User: I have a nanobody designed against a protein kinase domain-containing protein from Pseudomonas.

Target: MKLVEIPTITHGVAQKALIECDRQNRTLTMLLEKGSRKTYVANDLYECLGLLRADFPETKFLCKGSKLNVHPSRMSSQMSAGIVAYELILGVPSEPDDVVNIFDFEDVDITNDIKQQRDFYIRWLDSLNRQQD

Starting nanobody: QVQLVESGGGSAQPGGSLRLSCAVSGSGIDPLIMGWFRQAPGKQRELVARIILESGSTNYADSVKGRFTISRDNGWNTVYLQSNSLKPEDSAVYYCNVIIHDFLLLRTLTYWGQGTQVTVSS

Predicted starting complex, target first:
Amino acid sequence: MKLVEIPTITHGVAQKALIECDRQNRTLTMLLEKGSRKTYVANDLYECLGLLRADFPETKFLCKGSKLNVHPSRMSSQMSAGIVAYELILGVPSEPDDVVNIFDFEDVDITNDIKQQRDFYIRWLDSLNRQQD
Amino acid sequence: QVQLVESGGGSAQPGGSLRLSCAVSGSGIDPLIMGWFRQAPGKQRELVARIILESGSTNYADSVKGRFTISRDNGWNTVYLQSNSLKPEDSAVYYCNVIIHDFLLLRTLTYWGQGTQVTVSS
Repeated sequence: MKLVEIPTITHGVAQKALIECDRQNRTLTMLLEKGSRKTYVANDLYECLGLLRADFPETKFLCKGSKLNVHPSRMSSQMSAGIVAYELILGVPSEPDDVVNIFDFEDVDITNDIKQQRDFYIRWLDSLNRQQD
Repeated sequence: QVQLVESGGGSAQPGGSLRLSCAVSGSGIDPLIMGWFRQAPGKQRELVARIILESGSTNYADSVKGRFTISRDNGWNTVYLQSNSLKPEDSAVYYCNVIIHDFLLLRTLTYWGQGTQVTVSS
């Protein structure tokens, strides 16, 4: 269990989300007001963060895992529980300098919709090593 | 160390069939995209077929659509090209192409096979 803080913006007001991270069980637990808690379970923590963000559509979660072009590989999902991911550029093979932790700060291209992130990842795959017709 | 194993090439009569396979292996790798390019004498290498392993999405050259089918195994490390209704124009060296993510190197890398001759008699 590890506690992480994610900066948030809700209706222009800066706050923090307090989240308990459990790599073994692949859960994120958001600590809510008045001692209330909600737990999200998925195949990895990147997906857990997607489920969490979907519950708070008016809140921006300012972390790399919420950025449109950030996605783990299948191996990083298995070996890091999705904590290690890649910041992707269409047409560009990934490199070590593109590696990010999904909880690191980010405020550009933030989305609450993980499907947009998955769609970007598929577009990135499709963009690699294409030959002309 | 990444290894590619190609098989299934050879000779065919017009209208015949061949099945190509390409398998990739290695420690700490995640195959992303696999497929074939081909090169006939005096021509540029051209895409034949490729598949995005995670989504199953495929691309085919117009010249092979409806005749060739690319497929993947359940483990996403072997692909097959079922090549039906072969024509003399399909004669070429077929190169397996694999794009992987290497988790040890933290890189997306491209590998090419040694090539497999396909010859369709005229």

How does it sit?

Reply: All structures and outcomes here are computed, and none is measured. Numbering runs sequentially along each chain, without an antibody scheme.

In CDR1, D30 forms a salt bridge with target R74, while L32 and I33 rest on the target helix carrying W124 and L125. CDR2 meets the same helix, with R50 pairing with target D126. In CDR3, H101 contacts target S73 and Y86, F103 lies against M75, S76 and M79, and T108 hydrogen-bonds to S94.

User: What does R50->K/L105->E do to the nanobody?

Reply: Predicted affinity is lower. K50 keeps the salt bridge to target D126, and CDR3 position 105 only grazes target P96 either way. Elsewhere, binder N97 loses its hydrogen bond to target N129 and F103 loses touch with S76, though E54 gains a salt bridge to R118. Either mutation could be responsible, and neither is kept.

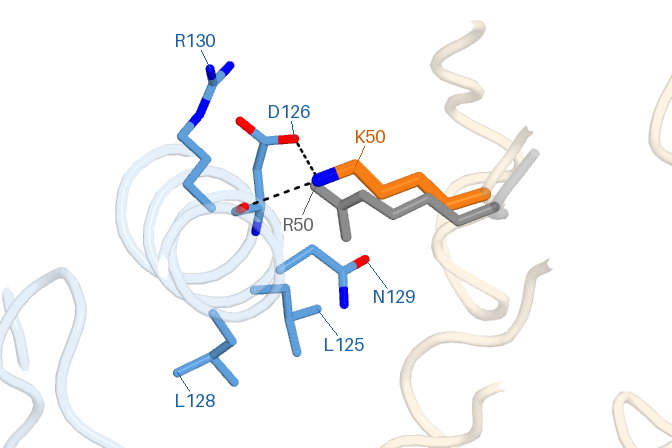
R50->K near target D126, N129 and R130, with the old side chain gray, the new one orange and target residues blue. Each close-up shows one of several predicted models, with close polar atoms joined by dashes; the description keeps to bonds found in a majority of the models.

User: And L106->I?

Reply: Predicted binding is weaker. In CDR3, leucine touches target P96 and V99, whereas isoleucine touches P96 and Y86. Branching nearer the backbone may cost it the reach to V99. The starting sequence remains the working design.

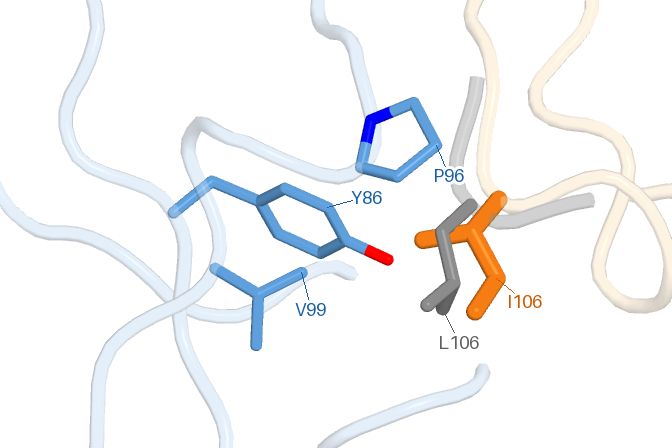
L106->I beside target Y86, P96 and V99.

User: How about L105->R?

Reply: Predicted affinity is essentially unchanged. Like leucine, arginine only brushes target P96, so its charge probably has little to act on. L105 stays.

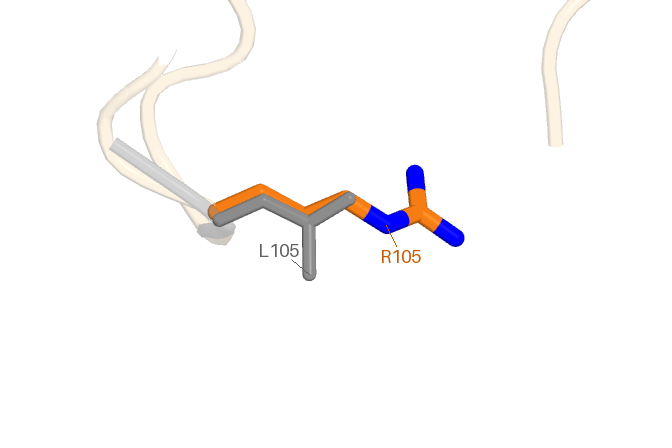
L105->R, with no target residue close enough to be drawn.

User: What happens with L106->Q?

Reply: This is expected to enhance affinity. Glutamine retains leucine's contacts with target P96 and V99, and adds both contact and a hydrogen bond with Y86. Binder E54 also pairs with target R118. Since isoleucine touches Y86 without benefit, the likely advantage is an amide that bonds to the tyrosine on a chain that still reaches V99. This becomes the working design.

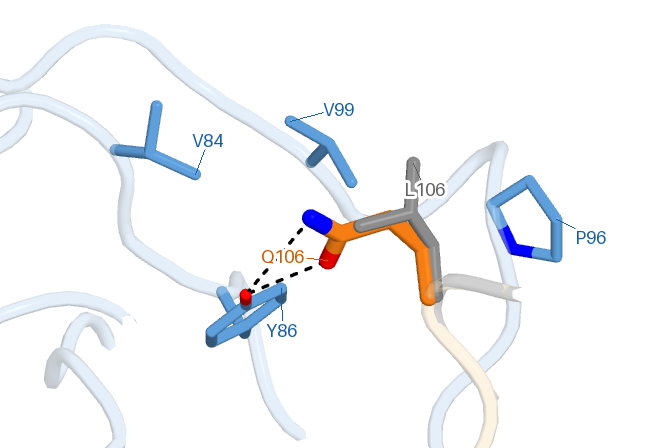
L106->Q among target V84, Y86, P96 and V99.

User: What about S55->L/T108->A?

Reply: Predicted binding is far weaker, and the nanobody can no longer be placed reliably on the target. S55 in CDR2 only skims target I122, but T108 lies against P93 and W124 and hydrogen-bonds to S94. Alanine lacks threonine's hydroxyl, a plausible cause, although this design cannot separate the two mutations. Both are dropped.

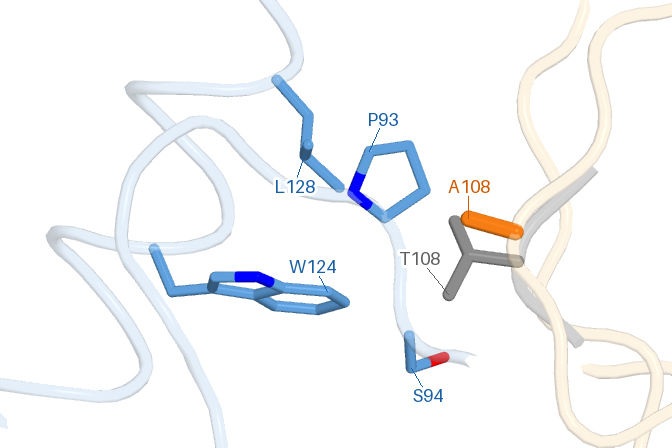
T108->A near target P93, S94, W124 and L128.

User: How does F103->Y fare?

Reply: It is computed to be favorable. Tyrosine covers the same helical patch as phenylalanine: target M75, S76 and M79. No new hydrogen bond appears, so the contacts do not explain the gain. Y103 joins Q106 in the working design.

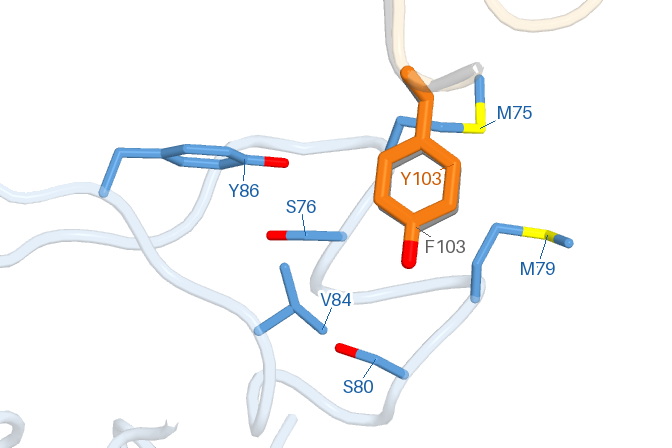
F103->Y beside target M75, S76 and M79.

User: And I33->F/N59->K?

Reply: The pair is expected to reduce affinity sharply. F33 presses on target L125, which isoleucine touches only lightly in the working design, and K59 in CDR2 remains on the fringe of D126. Meanwhile, binder L32 loses contact with target W124, I52 loses D126, and T108 loses a hydrogen bond to the S94 backbone. The larger ring may push the nanobody off the helix, but the lysine could contribute too. Neither is kept.

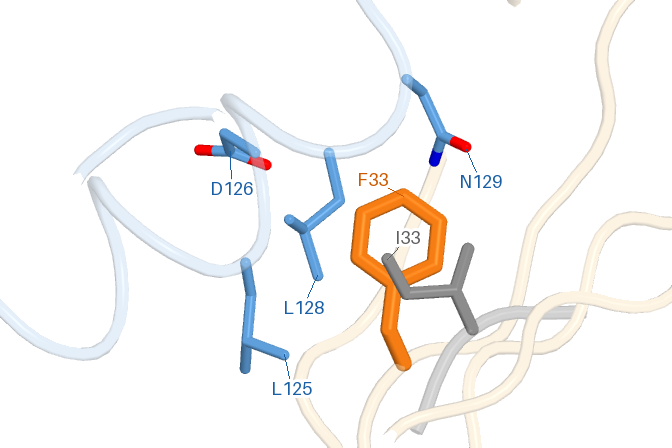
I33->F beside target L125, D126, L128 and N129.

User: What does I33->V do?

Reply: Predicted binding is about the same. Valine sits against target L125, suggesting that a smaller branched side chain is enough here. The working design keeps I33.

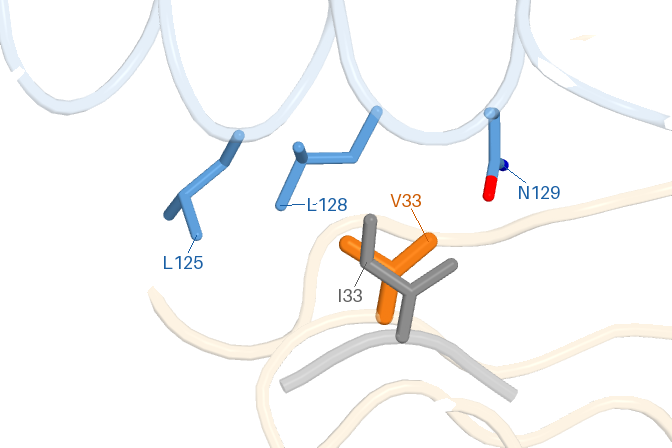
I33->V near target L125, L128 and N129.

User: How about G28->F?

Reply: It is computed to be roughly neutral. Glycine in CDR1 hardly meets target M75, while phenylalanine reaches M79. Aromatic rings generally suit methionine, but this contact brings no clear gain, so the working design is unchanged.

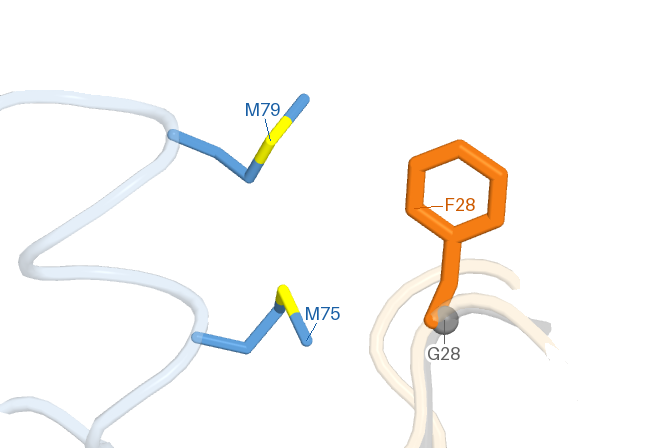
G28->F near target M75 and M79.

User: What comes of L32->F/H101->S?

Reply: Predicted affinity is much lower, with no dependable model of the complex. In the working design, L32 nestles against target W124 and L125, and H101 against S73 and Y86. Phenylalanine may crowd the first site and serine may leave a gap at the second, but their effects cannot be told apart. Both are discarded.

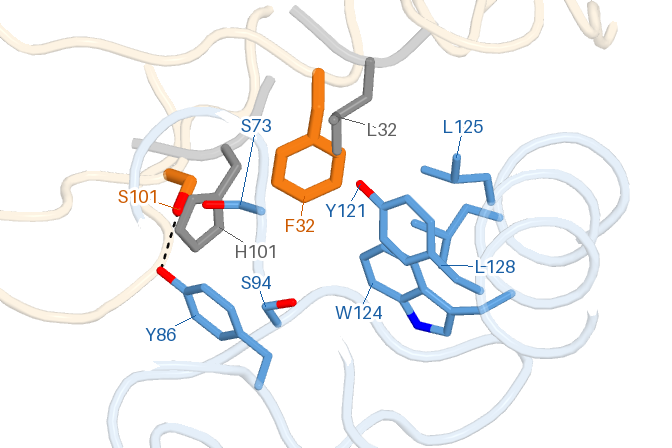
L32->F/H101->S with target S73, Y86, W124 and L125.

User: And G28->F/S55->D?

Reply: Predicted binding is stronger. F28 again reaches target M79, while D55 makes fuller contact with I122 than serine does, and binder E54 now touches I122 as well. Because G28->F alone is neutral, the gain points to S55->D, by itself or together with F28. Target R118 is nearby and may welcome the negative charge, though D55 forms no salt bridge. Both mutations enter the working design.

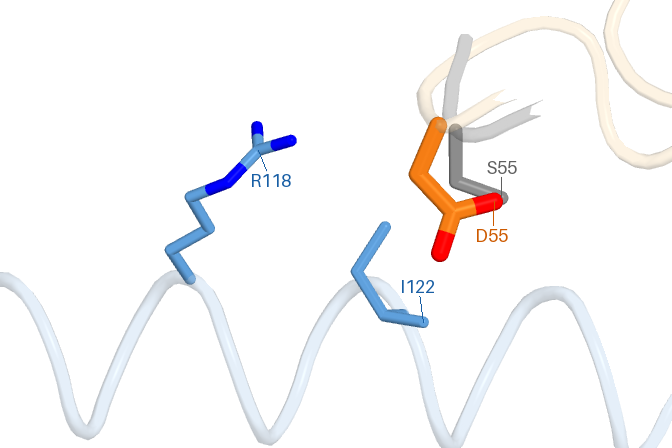
S55->D beside target R118 and I122.

User: What about I29->L?

Reply: Predicted affinity hardly moves. Both side chains sit in CDR1 at the very edge of target M75. A salt bridge appears between binder R107 and target E95, without evident benefit. I29 stays.

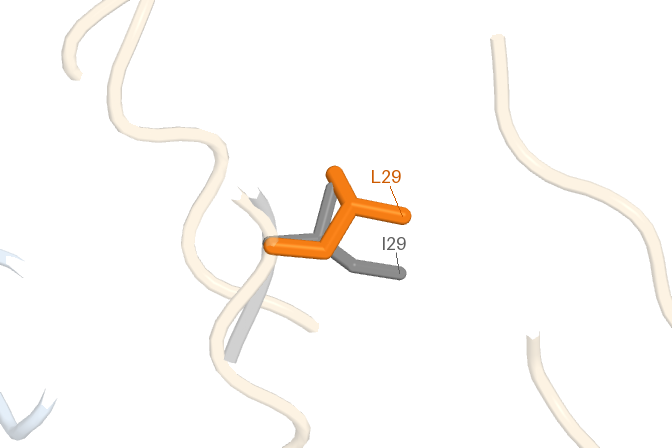
I29->L, with no target residue near enough to be shown.

User: And I29->F?

Reply: Predicted binding is comparable to the working design's. Even the larger ring only grazes target M75, so this position seems to add little to the interface. The mutation is not adopted.

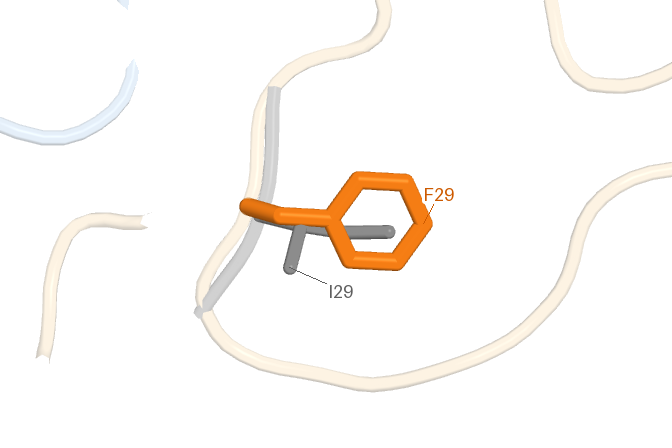
I29->F, with no target residue within drawing range.

User: How does R50->N/Y103->F do?

Reply: It is computed to be unfavorable. N50 hydrogen-bonds to target N129 and removes a positive charge near R130, but gives up the salt bridge to D126. F103 keeps tyrosine's contacts, yet reverses an earlier favorable mutation. The lost salt bridge may matter, but so may the reversal. R50 and Y103 remain.

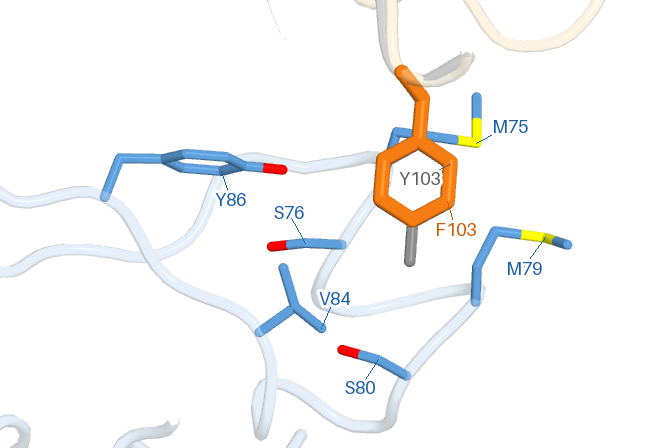
Y103->F beside target M75, S76 and M79.

User: What happens with T108->N?

Reply: Predicted affinity is far lower, and no trustworthy bound arrangement emerges. Threonine fits against target P93 and W124 while hydrogen-bonding to S94 through backbone and side chain. Asparagine is polar too, but its longer, flat-ended side chain probably cannot reproduce that fit. This lone mutation also supports suspecting T108->A in the earlier pair. T108 stays.

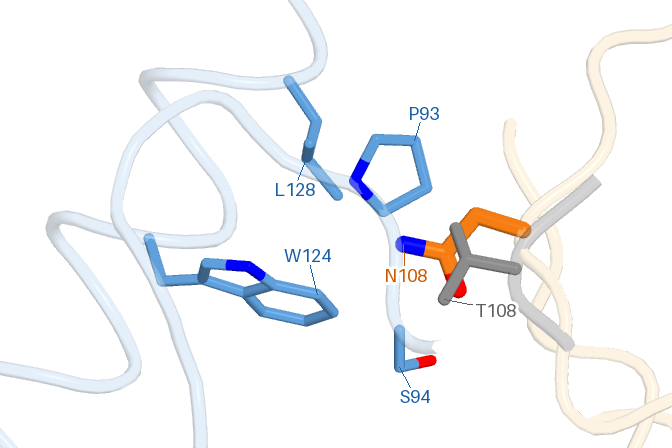
T108->N near target P93, S94, W124 and L128.

User: Which design is best overall?

Reply: The one carrying G28->F/S55->D/F103->Y/L106->Q. Its predicted binding is far stronger than the starting design's, and its interface is modelled with confidence.

Final nanobody: QVQLVESGGGSAQPGGSLRLSCAVSGSFIDPLIMGWFRQAPGKQRELVARIILEDGSTNYADSVKGRFTISRDNGWNTVYLQSNSLKPEDSAVYYCNVIIHDYLLQRTLTYWGQGTQVTVSS

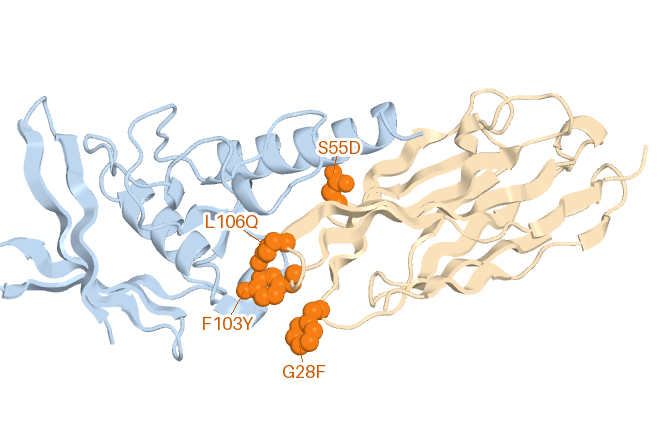
The whole final complex, with the target pale blue, the binder pale orange and side chains that differ from the start as orange spheres.

User: So what does this target want from a binder?

Reply: In CDR3, the predictions favor threonine at 108 against target S94, glutamine at 106 to bond with Y86 while reaching V99, and tyrosine at 103 over M75, S76 and M79. Along the target helix from R118 to N129, they favor aliphatic side chains at binder positions 32 and 33, an acidic E54 and D55 near R118 and I122, and R50 facing D126. The evidence for keeping L32, R50 and H101, and for adding D55, comes only from paired mutations.

Binder positions 29 and 105 look tolerant, and F28 offers little alone. The predictions argue against asparagine at 108 and isoleucine at 106 and, less certainly, against alanine at 108, bulky rings at 32 or 33, and a small side chain at 101.